# A nanobody against ribosomal protein uL30

The target is uL30, a protein of the large ribosomal subunit of Halobacterium salinarum. The site is mostly helical, with a hydrophobic centre bordered by charged residues and loops.

Target sequence: MQALVQVRGPVDMSRDIQDTLEMLNIHSVNHCALVPETDTYSGMVAKVNDYVAFGEPSEAVLTDLIESRGEPASGAGDVDDAWVAEHTEYDDVADLAGALLAEETTLSDAGLAPVIRLHPPRGGHDGIKTPASDGGQLGKHTTEEIDHLLTDMR

Starting nanobody (VHH): DVQLVESGGGLVQPGGSLRLSCAASGFTFSDYPMGWFRQAPGKEREFIGAILFILDDEWYAYSEKGRFTISRDNSKNTLYLQMNSLRPEDTAVYYCAALVLDPEDDEFKLYWGQGTLVTVSS

The two are predicted to dock like this:
């Protein structure tokens, strides 16, 4: 399971790419979706590669992200250990995060909003027109790299 | 050969319900994400929600208050949009979309139906 984050805004973005991001559950800059690691999804992510950062987060960072930015699908309130124990089959947020990483569940199936709305990154992005392999923010990230980005955006 | 054909639009009173259908052909229906968009007169097309083929997971723009539900029937190659508690601002042309791999250029392309008109008026 990978986190997929829109890091580049809609300026000069074609309508086709905008609609494709919507179909991947990304509705705005700073939105984060959790997507499966399959060849089909890798191909879809490649279509939007010039606008997103993606990678497999650690369980610890995903846990922190859900606690700080996760939302119930209906209503208000925070997603914390008590909420998870009451509304899901999992014991706490860490157990939920582990199940998400293992692709045993989804945000929606667990009763959360299917997109995570992130804070703009503290300290700003690396280059938003350059891939991570060249020191920028676009494209595939290692776990360390995506963890750093998500920590700055929680 | 990807074809999407919407049906079920029409005139409905405020507070009413309507179910739209999208018949799909030309691709393996269960393998690709599908969704609904709408376009009100004089406005840009907006996303309503999508369903993903893995885990049969449903993602919505949450076009307010949980009134809309997306589902599919893989045996009929049909996507559905159930709309409840309809309001005049829901008046729009509703479009079905599919994100499908084009085997000739190995790229995902977004395919659209022709749309079906929903009018909510007293």
């Amino acid at each position: 399971m990978q986190a997929l984050v829109q890091v580049r805004g809609p300026v000069d973005m074609s309508r086709d790419i905008q609609d494709t991001l919507e179909m991947l559950n990304i509705h705005s800059v700073n939105h984060c979706a959790l997507v499966p690691e399959t060849d089909t999804y890798s191909g879809m992510v490649a279509k939007v590669n010039d606008y997103v950062a993606f990678g497999e987060p650690s369980e610890a960072v995903l846990t922190d992200l859900i606690e700080s930015r996760g939302e119930p699908a209906s209503g208000a309130g925070d997603v914390d250990d008590a909420w998870v124990a009451e509304h899901t089959e999992y014991d706490d947020v860490a157990d939920l995060a582990g199940a998400l990483l293992a692709e045993e569940t989804t945000l929606s199936d667990a009763g959360l909003a299917p997109v995570i709305r992130l804070h703009p990154p503290r300290g700003g992005h690396d280059g938003i027109k350059t891939p991570a392999s060249d020191g920028g923010q676009l494209g595939k990230h290692t776990t360390e790299e995506i963890d750093h980005l998500l920590t700055d955006m929680r | 050969d990807v074809q999407l054909v919407e049906s079920g639009g029409g005139l409905v009173q405020p507070g009413g319900s309507l179910r739209l259908s999208c018949a799909a052909s030309g691709f393996t229906f269960s393998d690709y994400p599908m969704g609904w968009f709408r376009q009100a007169p004089g406005k840009e097309r907006e996303f309503i929600g999508a369903i993903l083929f893995i885990l049969d997971d449903e993602w919505y723009a949450y076009s307010e208050k949980g009134r809309f539900t997306i589902s599919r029937d893989n045996s009929k190659n049909t996507l559905y949009l159930q709309m409840n508690s309809l309001r005049p601002e829901d008046t729009a042309v509703y479009y079905c979309a599919a994100l499908v791999l084009d085997p000739e250029d190995d790229e995902f392309k977004l395919y659209w139906g022709q749309g079906t008109l929903v009018t909510v008026s007293s």

All structures and outcomes here are computed rather than measured, so real binding may differ.

Initially, binder Phe37, Phe47 and Leu110 surround target Met23, while binder Pro33, Leu99 and Phe108 meet target Met44. Framework Glu44 and Arg45 form salt bridges with target Arg15 and Asp19, respectively.

## The CDRs around target Tyr41 and Met44

Round 1, p.Phe53Ile/p.Asp57Glu/p.Val100Ala, gives a slight gain in predicted affinity and becomes the incumbent, the design that subsequent edits build on. In CDR2, Ile53 replaces packing against target Thr40 and Tyr41 with a backbone hydrogen bond to Tyr41. Binder residue 57 loses its hydrogen bond to target Thr106, while 100 makes no steady contact. No single edit can be credited.

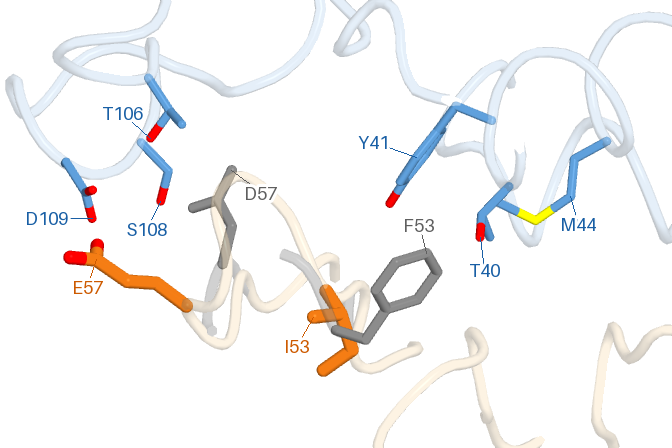
Edits p.Phe53Ile/p.Asp57Glu, old side chains gray and new orange, with target Thr40, Tyr41, Thr106 and Asp109 in blue. Each close-up shows one of several predicted models, with close polar atoms joined by dashes; the text counts only contacts that most of the models share.

In round 2, p.Ile53Phe/p.Ile54Val/p.Phe108Tyr is predicted to match the incumbent, which stays. Binder positions 53 and 108 lose backbone hydrogen bonds, but Tyr108 in CDR3 still covers target Thr40, Gly43 and Met44. Glycine probably leaves room on this helix for either flat ring.

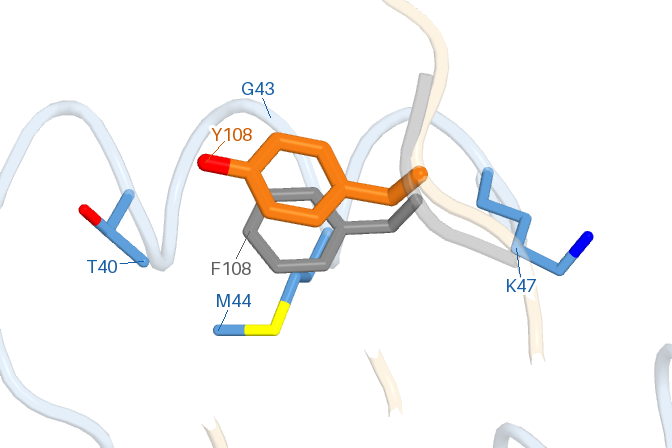
Edit p.Phe108Tyr beside target Thr40, Gly43, Met44 and Lys47.

Round 3, p.Pro33Asn/p.Ile53Met/p.Phe108Gln/p.Lys109Gln, models as a worse binder. CDR1's Asn33 hydrogen-bonds to target Tyr41 and the Met23 backbone, but binder Met53 and Gln108 hold no steady contact and the pose shifts. Losing the ring at 108 is one plausible cost.

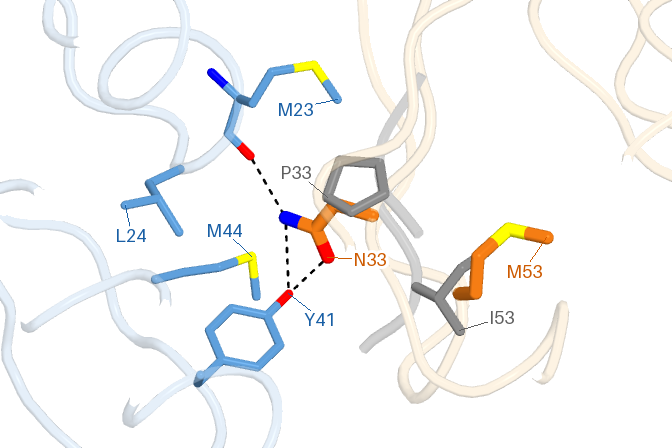
Edits p.Pro33Asn/p.Ile53Met near target Met23, Tyr41 and Met44.

With p.Pro33Leu/p.Met34Leu/p.Leu55Gly in round 4, predicted binding ends up about where it was. Binder Leu33 reaches beyond target Met44 to Met23 and Leu24, while binder Gly55 gives up target Glu103, Thr105 and Thr106. The pose shifts and the salt bridge to target Arg15 goes, so gains and losses may cancel.

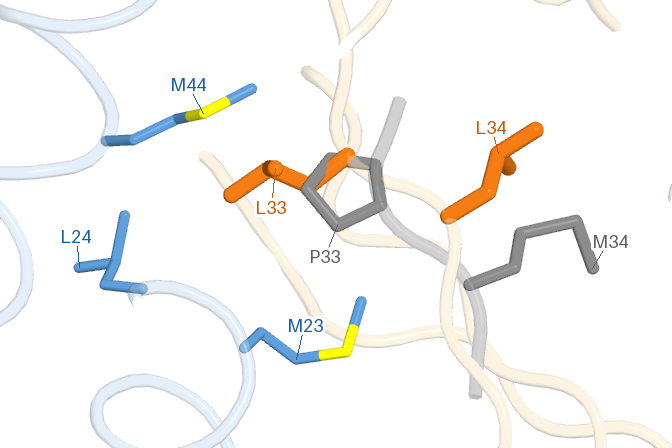
Edits p.Pro33Leu/p.Met34Leu with target Met23, Leu24 and Met44.

In silico, round 5's p.Leu52Met/p.Ile53Pro/p.Leu55Gly should leave affinity essentially unchanged. The flexible binder Met52 keeps target Leu24 and adds Tyr41, while binder positions 53 and 55 disengage. The contacts of binder Leu55 again look dispensable.

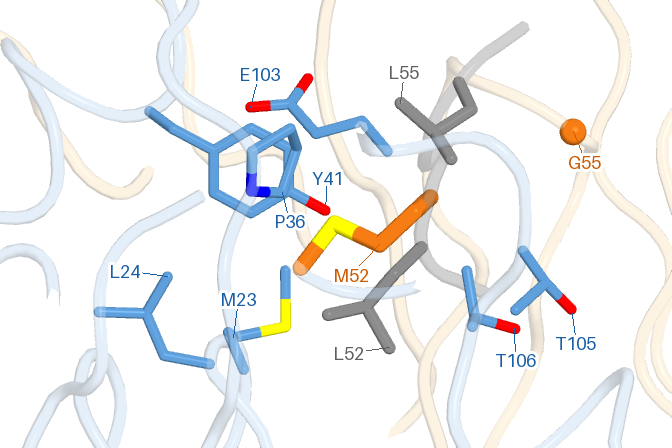
Edits p.Leu52Met/p.Leu55Gly near target Leu24, Tyr41 and Thr106.

The predicted effect of p.Pro33Ile/p.Ile53Phe/p.Leu55Glu in round 6 is favorable, making it the incumbent. Binder Ile33 lies against target Met23, Tyr41 and Met44, where proline met only Met44. Binder Phe53 and Glu55 have no steady partners, so fuller hydrophobic packing at 33 is a likely explanation, though that edit is not isolated.

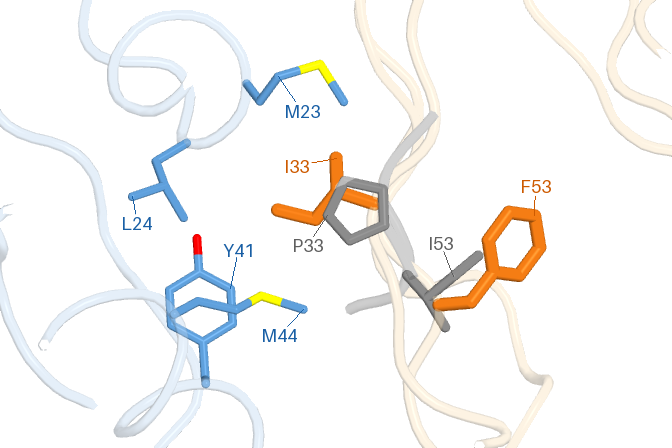
Edits p.Pro33Ile/p.Ile53Phe beside target Met23, Tyr41 and Met44.

Round 7, p.Asp31Glu/p.Ile33Asn/p.Ile54Ala, gives a slight loss in predicted affinity. Binder Asn33 trades some packing for hydrogen bonds to target Tyr41 and the Met23 backbone. Binder Glu31 only grazes target Thr40, and the smaller Ala54 still reaches target Pro36. The new bonds may not quite repay the packing lost in this combination.

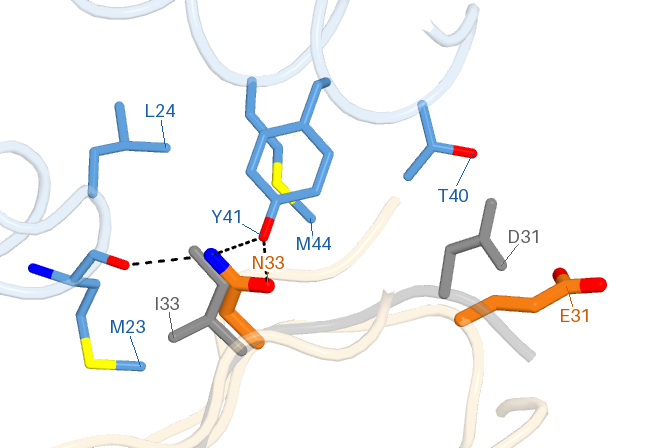
Edits p.Asp31Glu/p.Ile33Asn with target Met23, Thr40, Tyr41 and Met44.

In round 8, p.Ile33Asn/p.Phe53Ile/p.Glu55Pro/p.Asp56Asn is predicted to be slightly weaker than the incumbent. Binder Asn33 bonds to the target Met23 backbone but not to Tyr41. Binder Ile53 and Pro55 gain packing, yet framework Arg45 loses its backbone hydrogen bond to target Arg15, perhaps offsetting them.

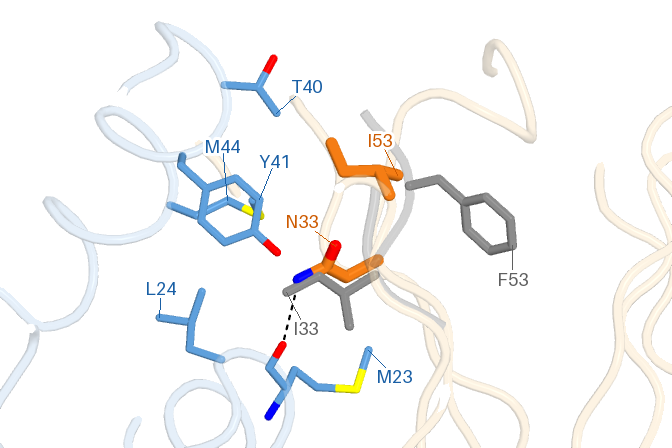
Edits p.Ile33Asn/p.Phe53Ile near target Met23, Thr40 and Tyr41.

## The helical face around target Met23 and Thr40

Round 9, p.Trp59Leu/p.Ala97Val/p.Leu99Lys/p.Phe108Tyr, models as a far worse binder. No reliable pose emerges, so new contacts cannot be read. Binder Leu99 lay against target Thr20 and Met44, and burying a lysine's charge there could be costly, though the other edits may contribute.

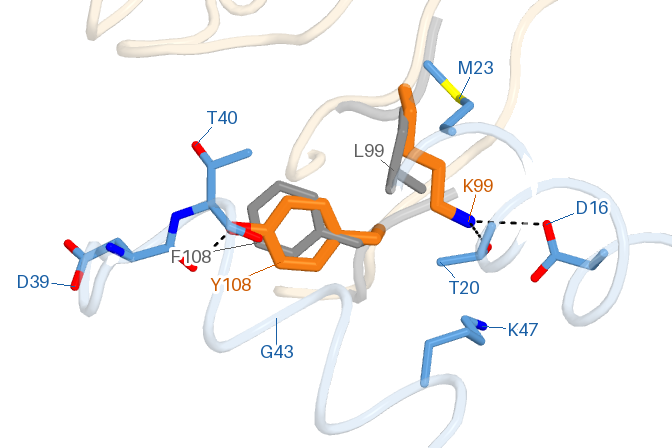
Edits p.Leu99Lys/p.Phe108Tyr with target Thr20, Met23, Thr40 and Lys47.

With p.Asp31Glu/p.Ile33Thr/p.Asp56Asn in round 10, predicted binding ends up worse. The smaller binder Thr33 keeps target Met23 and Met44 but loses Tyr41, and binder Glu31 only brushes the surface. Framework Arg45 also loses its salt bridge to target Asp19, which may add to the cost.

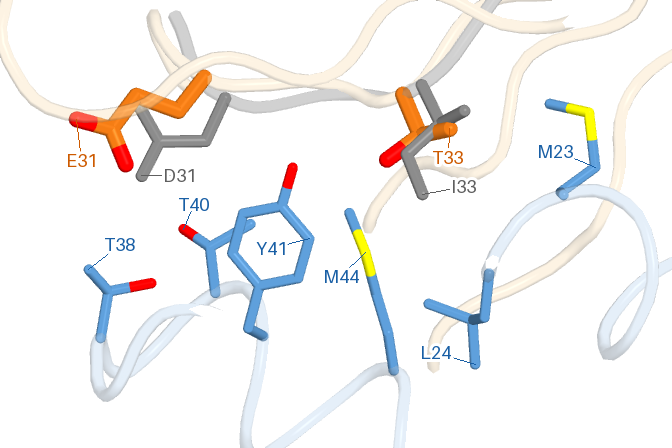
Edits p.Asp31Glu/p.Ile33Thr beside target Met23, Thr40, Tyr41 and Met44.

In silico, round 11's p.Asp31Glu/p.Ile33Thr/p.Phe53Ile should lower affinity. Binder Glu31 now hydrogen-bonds to target Thr38 and Thr40. Binder Thr33 bonds to the target Met23 backbone but leaves Tyr41 and Met44. Both threonine variants lose the link from 33 to target Tyr41, and extra hydrogen bonds apparently do not compensate.

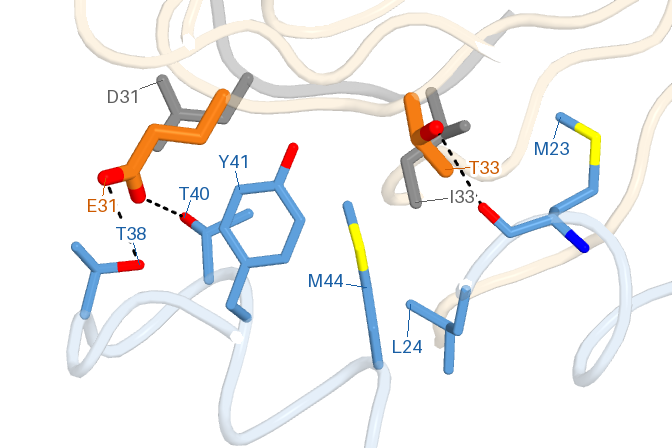
Edits p.Asp31Glu/p.Ile33Thr near target Met23, Thr38, Thr40 and Tyr41.

## CDR3 and the acidic edge at target Asp16 and Asp19

The predicted effect of p.Asp31Tyr/p.Met34Phe/p.Trp59Asn/p.Leu110His in round 12 is strongly detrimental. Binder Leu110 rested on target Asp19 and Met23; histidine gives up the methionine and hydrogen-bonds to target Asp16. Binder Asn59 loses the tryptophan's contact with target Glu103. Reduced nonpolar packing at both positions may contribute.

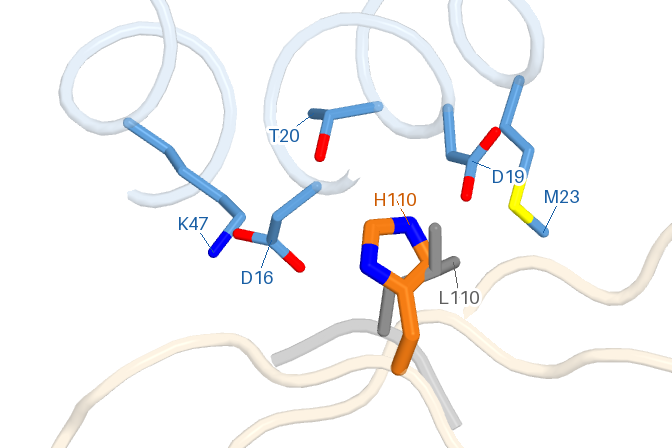
Edit p.Leu110His with target Asp16, Asp19, Thr20 and Met23.

Round 13, p.Ile33Phe/p.Gly35Trp/p.Lys109Gln/p.Leu110Arg, gives a large loss in predicted affinity. The binder cannot be placed reliably. Its positions 33, 35 and 110 all bordered target Met23, so larger side chains may crowd that residue, but this is conjecture.

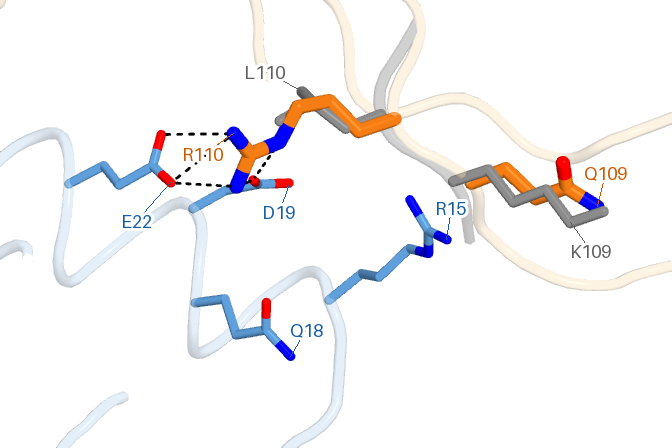
Edits p.Lys109Gln/p.Leu110Arg, with the old binder laid onto the new pose, near target Arg15, Gln18, Asp19 and Glu22.

In round 14, p.Gly35Ile/p.Ala97Ile/p.Leu99Phe/p.Leu110Tyr is predicted to be about equivalent to the incumbent. In a shifted pose, binder Phe99 meets target Gly43, Met44 and Lys47. Binder Ile97 loses target Met23, but binder Ile35 and Tyr110 cover it, the tyrosine also hydrogen-bonding to target Thr20. Some uncharged bulk seems tolerable here.

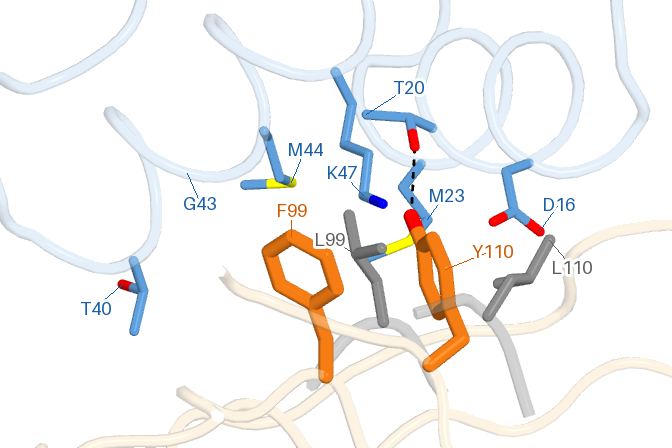
Edits p.Leu99Phe/p.Leu110Tyr beside target Thr20, Met23, Met44 and Lys47.

Round 15, p.Ile33Leu/p.Met34Leu/p.Ile54Val/p.Phe108Tyr, models as about as good a binder as the incumbent. Binder Leu33 keeps both target methionines and exchanges Tyr41 for Leu24. Binder Tyr108 preserves the ring's packing and adds a hydrogen bond to target Thr40, without evident net benefit.

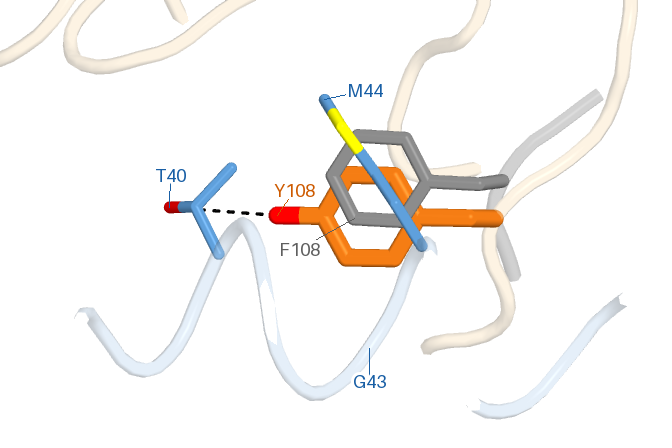
Edit p.Phe108Tyr near target Thr40, Gly43 and Met44.

With p.Tyr32Val/p.Lys109Asp/p.Leu110Thr in round 16, predicted binding ends up worse. Binder positions 32 and 109 remain peripheral, while Thr110 abandons target Asp19 and Met23 for hydrogen bonds to Asp16 and Thr20. As with histidine, polar bonds seem a poor substitute for covering the methionine.

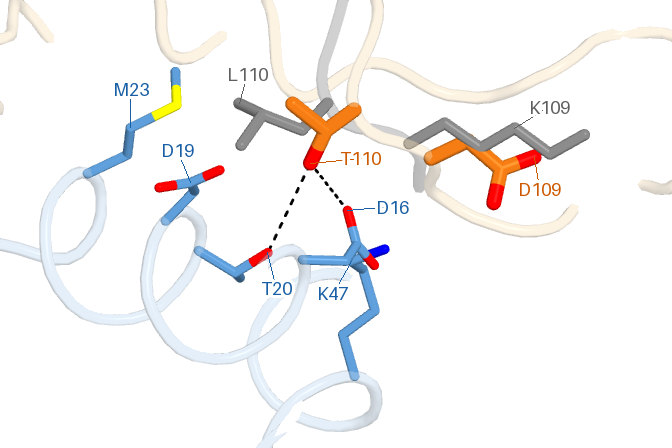
Edits p.Lys109Asp/p.Leu110Thr with target Asp16, Thr20, Met23 and Lys47.

## Target Tyr41 and the neighbouring loops

In silico, round 17's p.Asp31Glu/p.Ile33Asn/p.Phe53Ile/p.Pro103Glu should raise affinity, and it replaces the round 6 incumbent. Binder Asn33 bridges target Tyr41 and the Met23 backbone, and binder Ile53 settles against target Thr40 and Tyr41. The pose shifts, and binder Trp59 gains a hydrogen bond to target Asn25. Binder Glu31 scarcely touches the target and binder Glu103 has no steady contact. Since Asn33 also appeared in poorer variants, the combination seems to matter, and the contacts do not fully explain why.

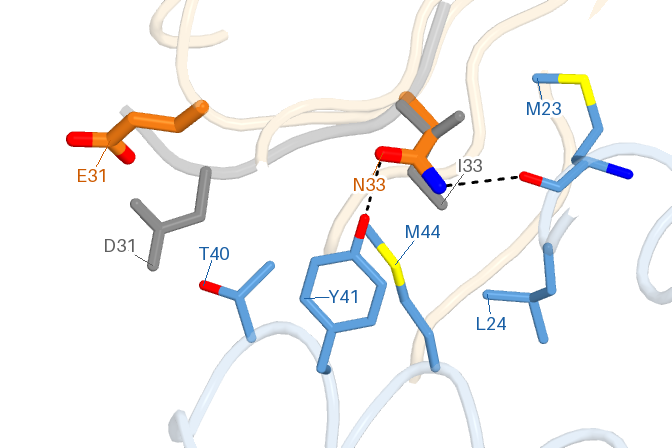
Edits p.Asp31Glu/p.Ile33Asn beside target Met23, Thr40, Tyr41 and Met44.

The predicted effect of p.Tyr32Asn/p.Met34Tyr/p.Ile54Phe/p.Phe108Leu in round 18 is strongly detrimental. There is no trustworthy pose to inspect. Binder Tyr32 and Phe108 both lay against target Thr40 and Met44, so removing both rings may undo that packing; added bulk at binder 34 and 54 could also interfere.

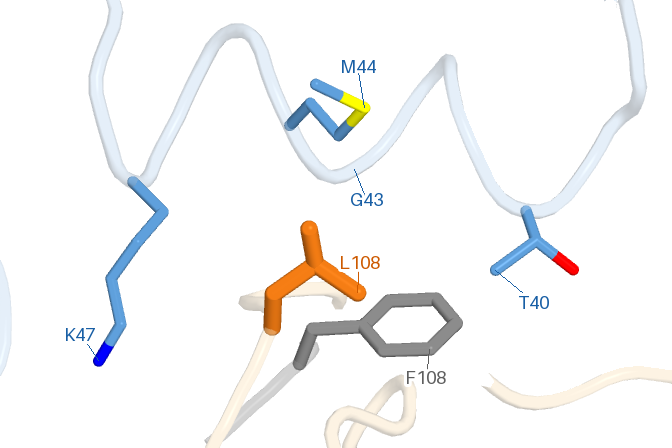
Edit p.Phe108Leu with target Thr40, Gly43, Met44 and Lys47.

Round 19, p.Asn33Pro/p.Leu52Trp/p.Ile53Phe/p.Glu55Leu, gives a loss in predicted affinity. Binder Pro33 cannot make asparagine's hydrogen bonds, although Trp52 takes over the one to the target Met23 backbone and spreads across target Leu24, Val35, Pro36 and Tyr41. Binder Trp59 loses its hold on target His27, so the added packing may come at the expense of neighbouring contacts.

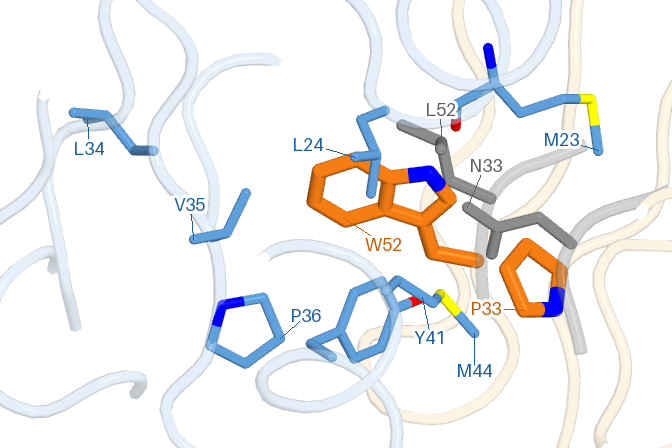
Edits p.Asn33Pro/p.Leu52Trp near target Met23, Leu24, Pro36 and Tyr41.

## The whole interface

The best design comes from round 17 and is predicted to bind far better than the start. Its net edits, accumulated in rounds 1, 6 and 17, are p.Asp31Glu/p.Pro33Asn/p.Phe53Ile/p.Leu55Glu/p.Asp57Glu/p.Val100Ala/p.Pro103Glu.

Final nanobody: DVQLVESGGGLVQPGGSLRLSCAASGFTFSEYNMGWFRQAPGKEREFIGAILIIEDEEWYAYSEKGRFTISRDNSKNTLYLQMNSLRPEDTAVYYCAALALDEEDDEFKLYWGQGTLVTVSS

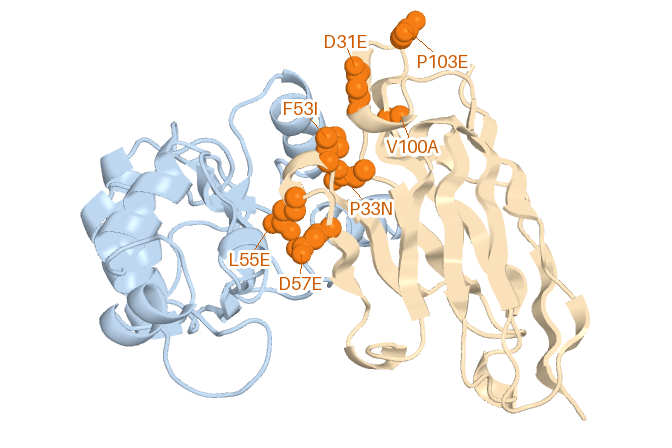
The final complex, target pale blue and binder pale orange, with side chains that differ from the start as orange spheres.

The predictions favor a binder that covers target Met23 and Met44 with nonpolar surface: leucine or a suitable uncharged aromatic at binder 99 and 110, and phenylalanine or tyrosine at 108 over target Gly43. Framework Phe37, Phe47, Glu44 and Arg45 supply packing and salt bridges, though none was varied.

At binder 33, they favor isoleucine or leucine for packing or, in the best combination, asparagine bridging target Tyr41 and the Met23 backbone. That combination also sets binder Ile53 against target Thr40 and Tyr41, and binder Trp59 against target Asn25 and His27. Binder 55 is comparatively permissive.

They disfavor designs with threonine at 33, lysine at 99, histidine, threonine or arginine at 110, large rings at both 33 and 35, or no aromatic ring at 59 or 108. Each of these came with other edits, so the individual cautions are inferences.